Engineer: The target is terminase, possibly a single domain of it: MSQPSSPDYTPREYFRSYHARDKRWACIVAHRRAGKTVATVFDLLTCALGTKKANARYAYIAPYYSQAKAVAWDYLKRFSAPVAAKVIESELSVELFNGSRVRLFGADNPDALRGIYLDGVVLDEYGDQRPTVWGEIIRPLLTDRKGWATFIGTP

The starting nanobody is: QVQLQESGGGLVQAGGSLRLSCAASGRTDSIEAIAWFRQTPGKEREFVAAINYRFDIILYADSVKGRLTISRGNAKNTVSLQMNVLKPDDTAVYYCAASLYEGDELEYYWGQGTQVTVSS

Structure prediction before any mutation:
Amino acid sequence: MSQPSSPDYTPREYFRSYHARDKRWACIVAHRRAGKTVATVFDLLTCALGTKKANARYAYIAPYYSQAKAVAWDYLKRFSAPVAAKVIESELSVELFNGSRVRLFGADNPDALRGIYLDGVVLDEYGDQRPTVWGEIIRPLLTDRKGWATFIGTP
Amino acid sequence: QVQLQESGGGLVQAGGSLRLSCAASGRTDSIEAIAWFRQTPGKEREFVAAINYRFDIILYADSVKGRLTISRGNAKNTVSLQMNVLKPDDTAVYYCAASLYEGDELEYYWGQGTQVTVSS
């Protein structure tokens, strides 16, 4: 799924990194009810923490803003607590000490995404999102930074 | 309302080992995570490792993976940082930090730091 050519985004294999790290399995087991979402938020956070890009920007996008807030926001806040410099409730955004930012969005409010750039994005439950949100709004945001995208859920 | 005390720093030869300890007191039942940071003079504080109390999740900076290990200590509210195969670049003041939420506000409490010096 990941490709080396110069596309406007680079696909990223889901859960690939979990096999390389000892404690990721414990986290997944502890949060089985929110399984894939929890694992994905944690992976996004670790990418944001480990990047060497300056002022990197990452997004998690659920079909609905209310869903992103209800399901993912508490986990993002708790997981990032040891490394967060700023937590902005009104934006569902966490800025890390290294300058990276992770923010949650809903595909139902795509205008919130206009005018930003992204180094990486996760589209959760992608089958429930309008394809034009990806193709017309999100994909262009990855171009200048050669950002990656991860798609979660059944097509 | 959280106090942190680091211990275990010192002088060690390159390739050697040290074990740092961080003891938390006060409002410890509200702590989300304990983390280690380090700082050399003239540089910004650098994240090293963290353990999230509620989920037992462990994070490491890439620069220390495989050499440093964070774990819960034997004593209540204690966290250890085992430091192996130490390099001169690991020389720094190591700070323990506790993070917790006061309502929606994330707060940090810091220890005074412990010096680690790795000689060639």
């Amino acid at each position: 799924m990941s490709q080396p050519s110069s596309p406007d985004y680079t696909p990223r294999e889901y859960f690939r990194s979990y096999h390389a790290r000892d404690k990721r399995w414990a986290c997944i087991v502890a949060h089985r009810r929110a399984g894939k979402t929890v694992a994905t938020v944690f992976d996004l956070l670790t990418c944001a923490l480990g990047t060497k890009k300056a002022n990197a920007r990452y997004a998690y996008i659920a079909p609905y803003y209310s869903q992103a807030k209800a399901v993912a926001w508490d986990y993002l806040k708790r997981f990032s607590a040891p490394v967060a410099a700023k937590v902005i409730e009104s934006e569902l955004s966490v800025e890390l000490f290294n300058g990276s930012r992770v923010r949650l969005f809903g595909a139902d409010n795509p205008d919130a995404l206009r005018g930003i750039y992204l180094d990486g994005v996760v589209l959760d439950e992608y089958g429930d999102q309008r394809p034009t949100v990806w193709g017309e709004i999100i994909r262009p945001l990855l171009t200048d930074r050669k950002g990656w995208a991860t798609f979660i859920g059944t097509p | 309302q959280v106090q942190l005390q680091e211990s275990g720093g010192g002088l060690v030869q390159a390739g050697g080992s040290l074990r740092l300890s961080c003891a938390a007191s006060g409002r410890t039942d509200s702590i989300e995570a304990i983390a280690w940071f380090r700082q050399t003079p003239g540089k910004e504080r650098e994240f090293v490792a963290a353990i999230n109390y509620r989920f037992d999740i462990i994070l490491y900076a890439d620069s220390v993976k495989g050499r440093l290990t964070i774990s819960r200590g034997n004593a209540k509210n204690t966290v250890s940082l085992q430091m192996n195969v130490l390099k001169p670049d690991d020389t720094a003041v190591y700070y323990c930090a506790a993070s917790l939420y006061e309502g929606d506000e994330l707060e940090y409490y810091w220890g005074q730091g412990t010096q680690v010096t790795v000689s060639s």

Analyst: All structures and binding effects here are computed, not measured.

Engineer: What does Y101→R do in the binder's CDR3?

Analyst: Predicted affinity decreases sharply. Tyrosine rests against target K77 and hydrogen-bonds to its backbone, while the mutant has no reliable pose. A positive charge may be unwelcome beside that lysine.

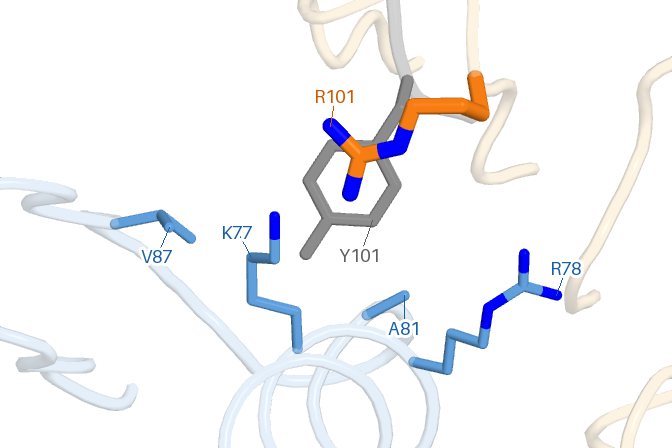
Y101→R overlaid on the earlier pose, with the old side chain gray, the new one orange and target K77, R78, A81 and V87 blue. Dashes in these pictures mark polar contacts in a single prediction; the discussion ignores those that don't recur across predictions.

Engineer: And E32→W in CDR1?

Analyst: It is predicted to destabilize the complex greatly. Glutamate only grazes target R78 and A81, yet the mutant cannot be placed with confidence. Added bulk or the loss of a negative charge near R78 could be responsible.

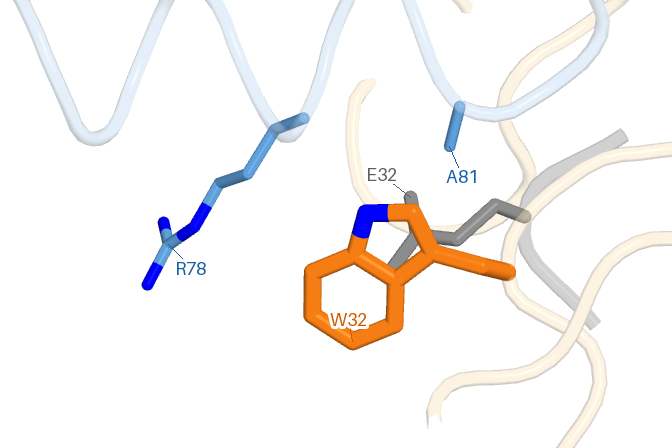
E32→W beside target R78 and A81.

Engineer: How about F55→S in CDR2?

Analyst: That is a far poorer predicted binder. Phenylalanine lies against target H31, R78 and F79, and with serine no dependable pose emerges. A small polar group probably cannot replace the ring's broad surface.

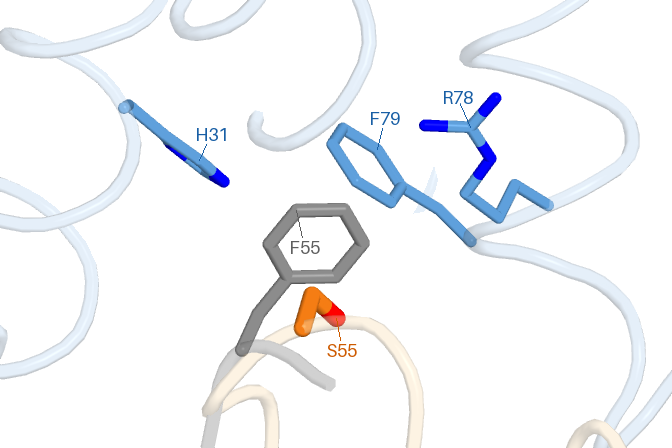
F55→S with target H31, R78 and F79.

Engineer: What happens with S99→A in CDR3?

Analyst: Predicted affinity is about the same, so the starting design remains the current lead. Serine hydrogen-bonds to the backbone of target A81, whereas alanine simply touches that residue, suggesting the bond is dispensable.

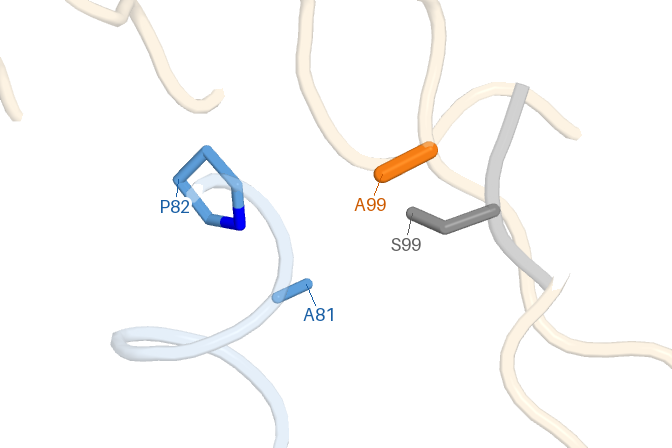
S99→A near target A81 and P82.

Engineer: And S99→M?

Analyst: Predicted affinity drops steeply. No trustworthy pose replaces the one in which serine bonds to target A81. Since alanine is tolerated, crowding is a likelier cause than the missing hydroxyl.

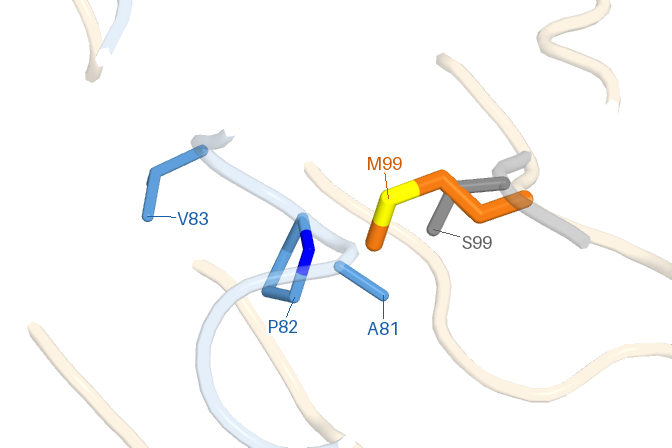
S99→M overlaid on the earlier pose, by target A81, P82 and V83.

Engineer: What about L106→W, also in CDR3?

Analyst: The substitution is predicted to destabilize the complex severely. Leucine nestles against target A81, A84 and V87, but the mutant's placement is uncertain. Tryptophan may be the wrong shape for this patch of small nonpolar residues.

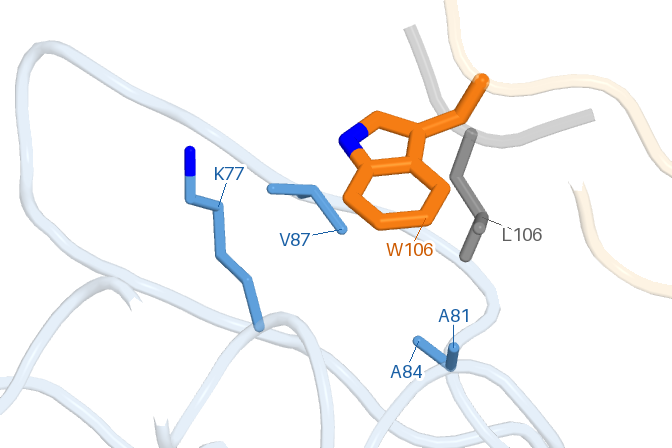
L106→W overlaid on the earlier pose, by target K77, A81, A84 and V87.

Engineer: How does L59→N in CDR2 fare?

Analyst: It is a much poorer predicted binder. Leucine contacts F42 on a target helix, and the mutant has no convincing pose. Asparagine is similar in size but polar, so hydrophobic character seems to matter here.

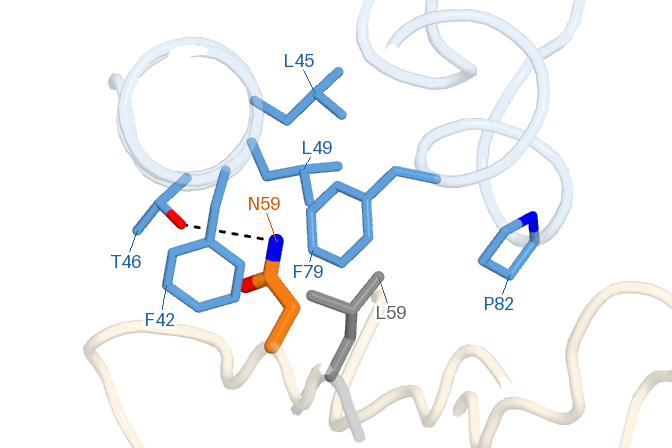
L59→N with target residues including F42, T46 and L49.

Engineer: Back in CDR3, what does L106→M do?

Analyst: Predicted affinity decreases greatly. Leucine's fit against target A81, A84 and V87 gives way to an unresolved pose. Methionine is also hydrophobic, so this and the tryptophan result suggest a need for leucine's compact, branched shape.

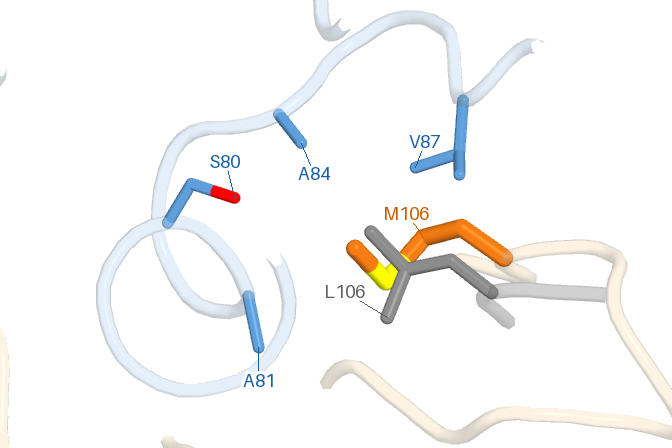
L106→M among target S80, A81, A84 and V87.

Engineer: And R54→K in CDR2?

Analyst: Predicted affinity increases, and this mutant becomes the current lead. Both side chains lie against target R78 and put a positive charge near it, so the contacts do not explain the gain.

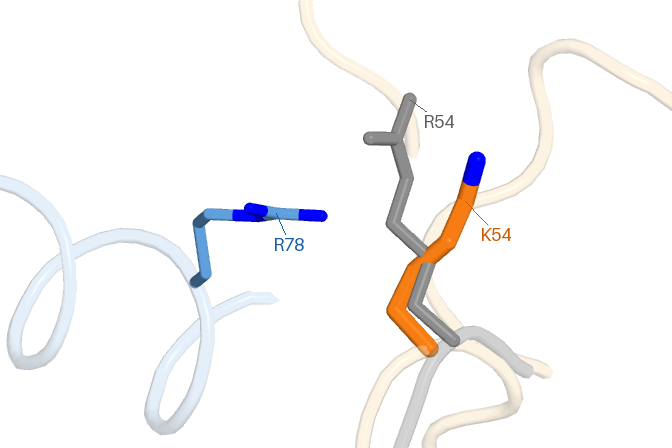
R54→K next to target R78.

Engineer: With K54 in place, what does N52→Y do in the same loop?

Analyst: It is predicted to stabilize the complex and is carried forward. Asparagine hydrogen-bonds to the backbone of target R78, whereas tyrosine bonds to that of F79 and presses against F79 and P82. The pose shifts, bringing binder I57 against target W25 and easing binder K54 off target R78. The added nonpolar contact plausibly helps, though the rearrangement may contribute too.

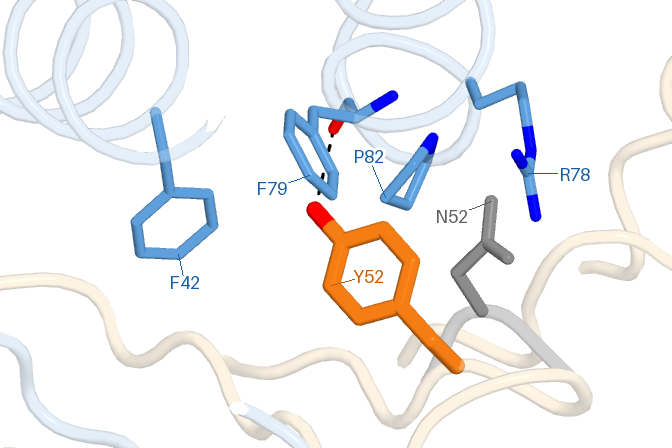
N52→Y with target F42, R78, F79 and P82.

Engineer: What about Y101→F in CDR3?

Analyst: Predicted affinity hardly changes, and the current lead keeps tyrosine. The hydrogen bond to target K77 disappears, but phenylalanine touches K77, R78 and A81, and binder I57 picks up target I28. The extra contacts may offset the lost bond.

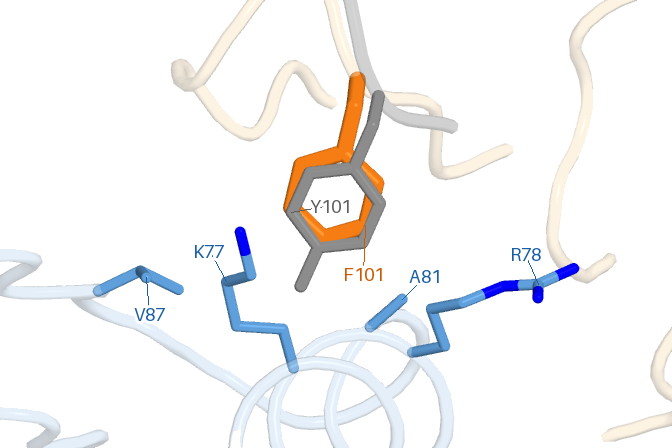
Y101→F beside target K77, R78, A81 and V87.

Engineer: And K54→R, restoring the original CDR2 residue?

Analyst: It is a comparable predicted binder, so K54 stays. Lysine now only brushes target R78, while arginine puts its like charge close by. Lysine's earlier advantage may have depended on the pose before Y52 arrived.

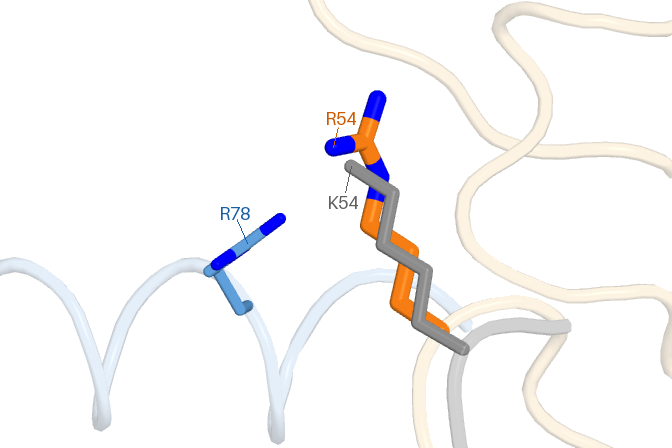
K54→R near target R78.

Engineer: How does Y108→H in CDR3 turn out?

Analyst: This is a better predicted binder and becomes the current lead. Tyrosine hydrogen-bonds to the target backbone at A81, V83 and A84 and touches P82 and F97. Histidine retains only the A84 bond and the F97 contact. A smaller ring might sit more comfortably against these loops, but the contacts alone do not account for the improvement.

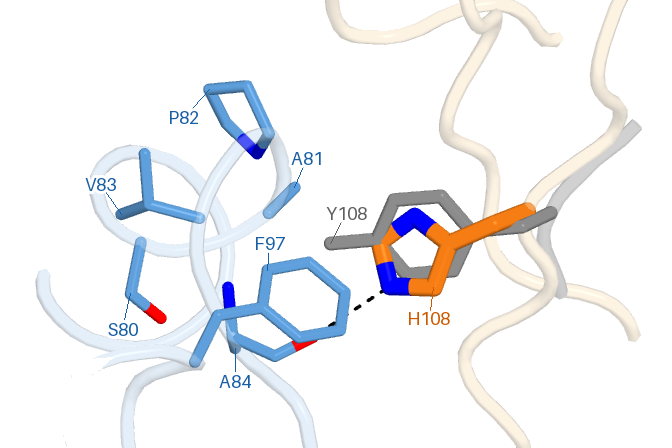
Y108→H with the target's S80 to A84 stretch and F97.

Engineer: What does Y52→R do in CDR2?

Analyst: It is predicted to destabilize the complex strongly. Tyrosine's contacts with target F79 and P82 vanish, and arginine instead lies against R78, bonding to its backbone but bringing two positive charges together. The pose shifts, separating binder E32, F55 and L59 from target A81, F79 and L49, respectively. Repulsion and lost packing probably both count.

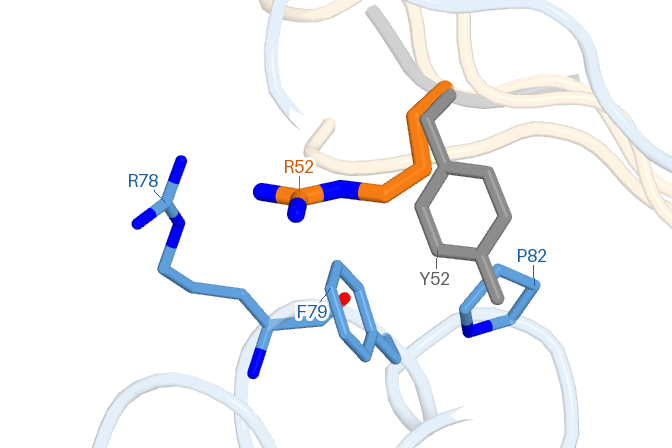
Y52→R by target R78, F79 and P82, with the old binder overlaid on the new pose.

Engineer: And D104→I in CDR3?

Analyst: Predicted affinity stays roughly level, so aspartate remains. Both residues touch target E89, and isoleucine removes a close pairing of negative charges. That repulsion apparently costs little, or isoleucine brings an offsetting cost.

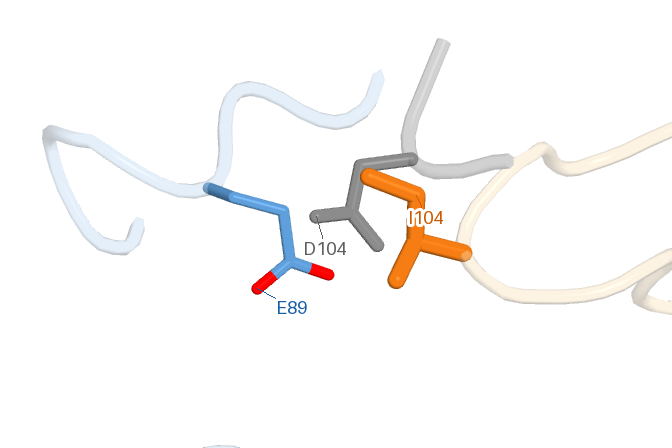
D104→I beside target E89.

Engineer: What about S99→N in that loop?

Analyst: Predicted affinity decreases. Asparagine preserves serine's contact and backbone hydrogen bond with target A81 and also reaches P82. Taken with alanine and methionine, this suggests a tight space where a larger side chain costs more than an added contact returns.

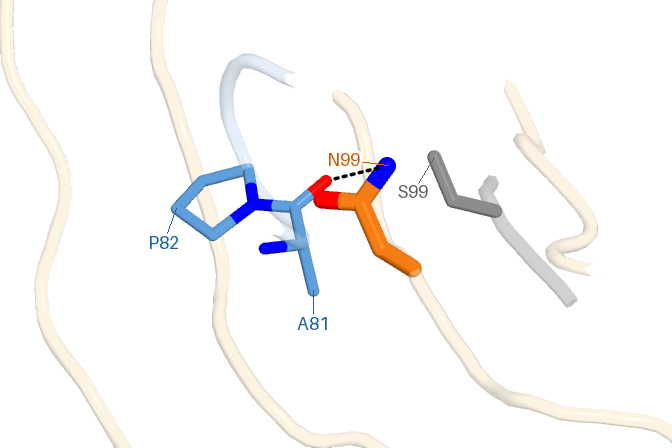
S99→N against target A81 and P82.

Engineer: How does Y101→T fare?

Analyst: It is a far poorer predicted binder. Tyrosine's hold on target K77 is gone, and threonine makes no lasting contact. Binder E32 also loses its contact with target A81 and the salt bridge to R78 that it has in the current lead. As phenylalanine is tolerated and arginine is not, the aromatic ring seems to be what matters.

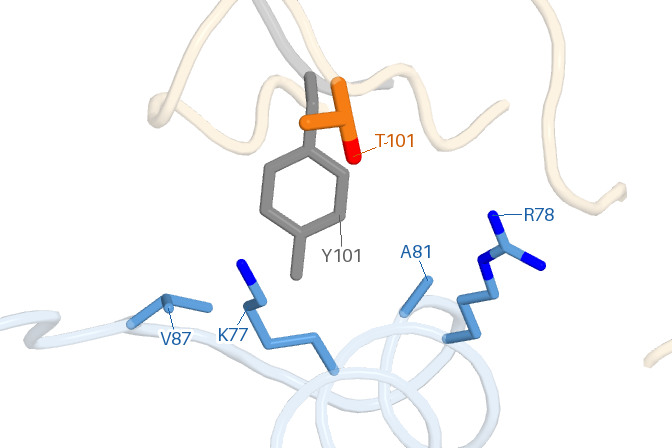
Y101→T with target K77, R78, A81 and V87.

Engineer: And I57→T in CDR2?

Analyst: The complex is predicted to be about as stable, and isoleucine stays. It touches target F42 and F79, while threonine keeps only F42. Binder Y52 gains a contact with target F42, which may compensate.

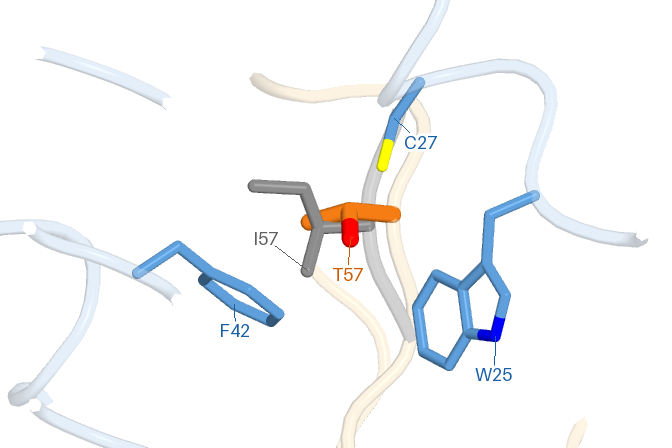
I57→T by target W25, C27 and F42, with the old binder overlaid on the new pose.

Engineer: Which design comes out best overall?

Analyst: The one carrying R54→K, N52→Y and Y108→H. It is a far better predicted binder than the starting nanobody, and its interface is modelled with confidence.

Its sequence is: QVQLQESGGGLVQAGGSLRLSCAASGRTDSIEAIAWFRQTPGKEREFVAAIYYKFDIILYADSVKGRLTISRGNAKNTVSLQMNVLKPDDTAVYYCAASLYEGDELEHYWGQGTQVTVSS

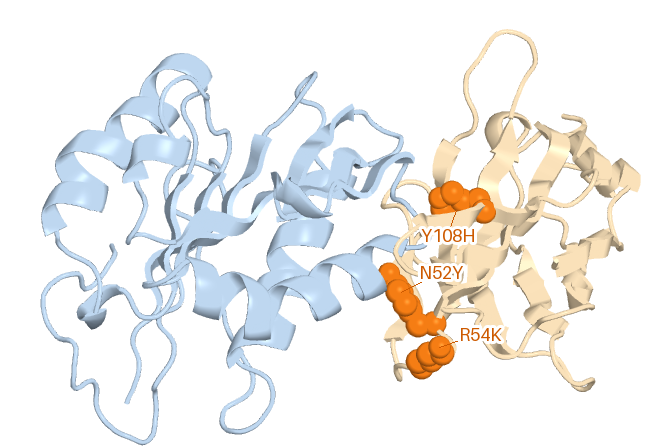
The whole final complex, with the target pale blue, the binder pale orange and the substituted side chains as orange spheres.

Engineer: So what does this target want from a binder?

Analyst: The predictions favor aromatic and nonpolar side chains around the target's K77 to A84 stretch, where a helix runs into a loop. In CDR2, that means Y52 against target F79 and P82, F55 against Y75, R78 and F79, and hydrophobic L59 against nearby L49. In CDR3, they favor an aromatic ring at 101 by target K77, serine or alanine at 99 by A81, leucine at 106 against A81, A84 and V87, and histidine at 108 by A84 and F97. Binder E32 supplies a salt bridge to target R78, while binder positions 54, 57 and 104 show some latitude once Y52 is present.

They disfavor arginine at binder positions 52 and 101, near the target's positive K77 and R78, as well as tryptophan at 32, larger residues at 99, small polar replacements at 55, 59 or 101, and methionine or tryptophan at 106. Across these mutants, a well-fitting shape appears to matter more than the number of hydrogen bonds.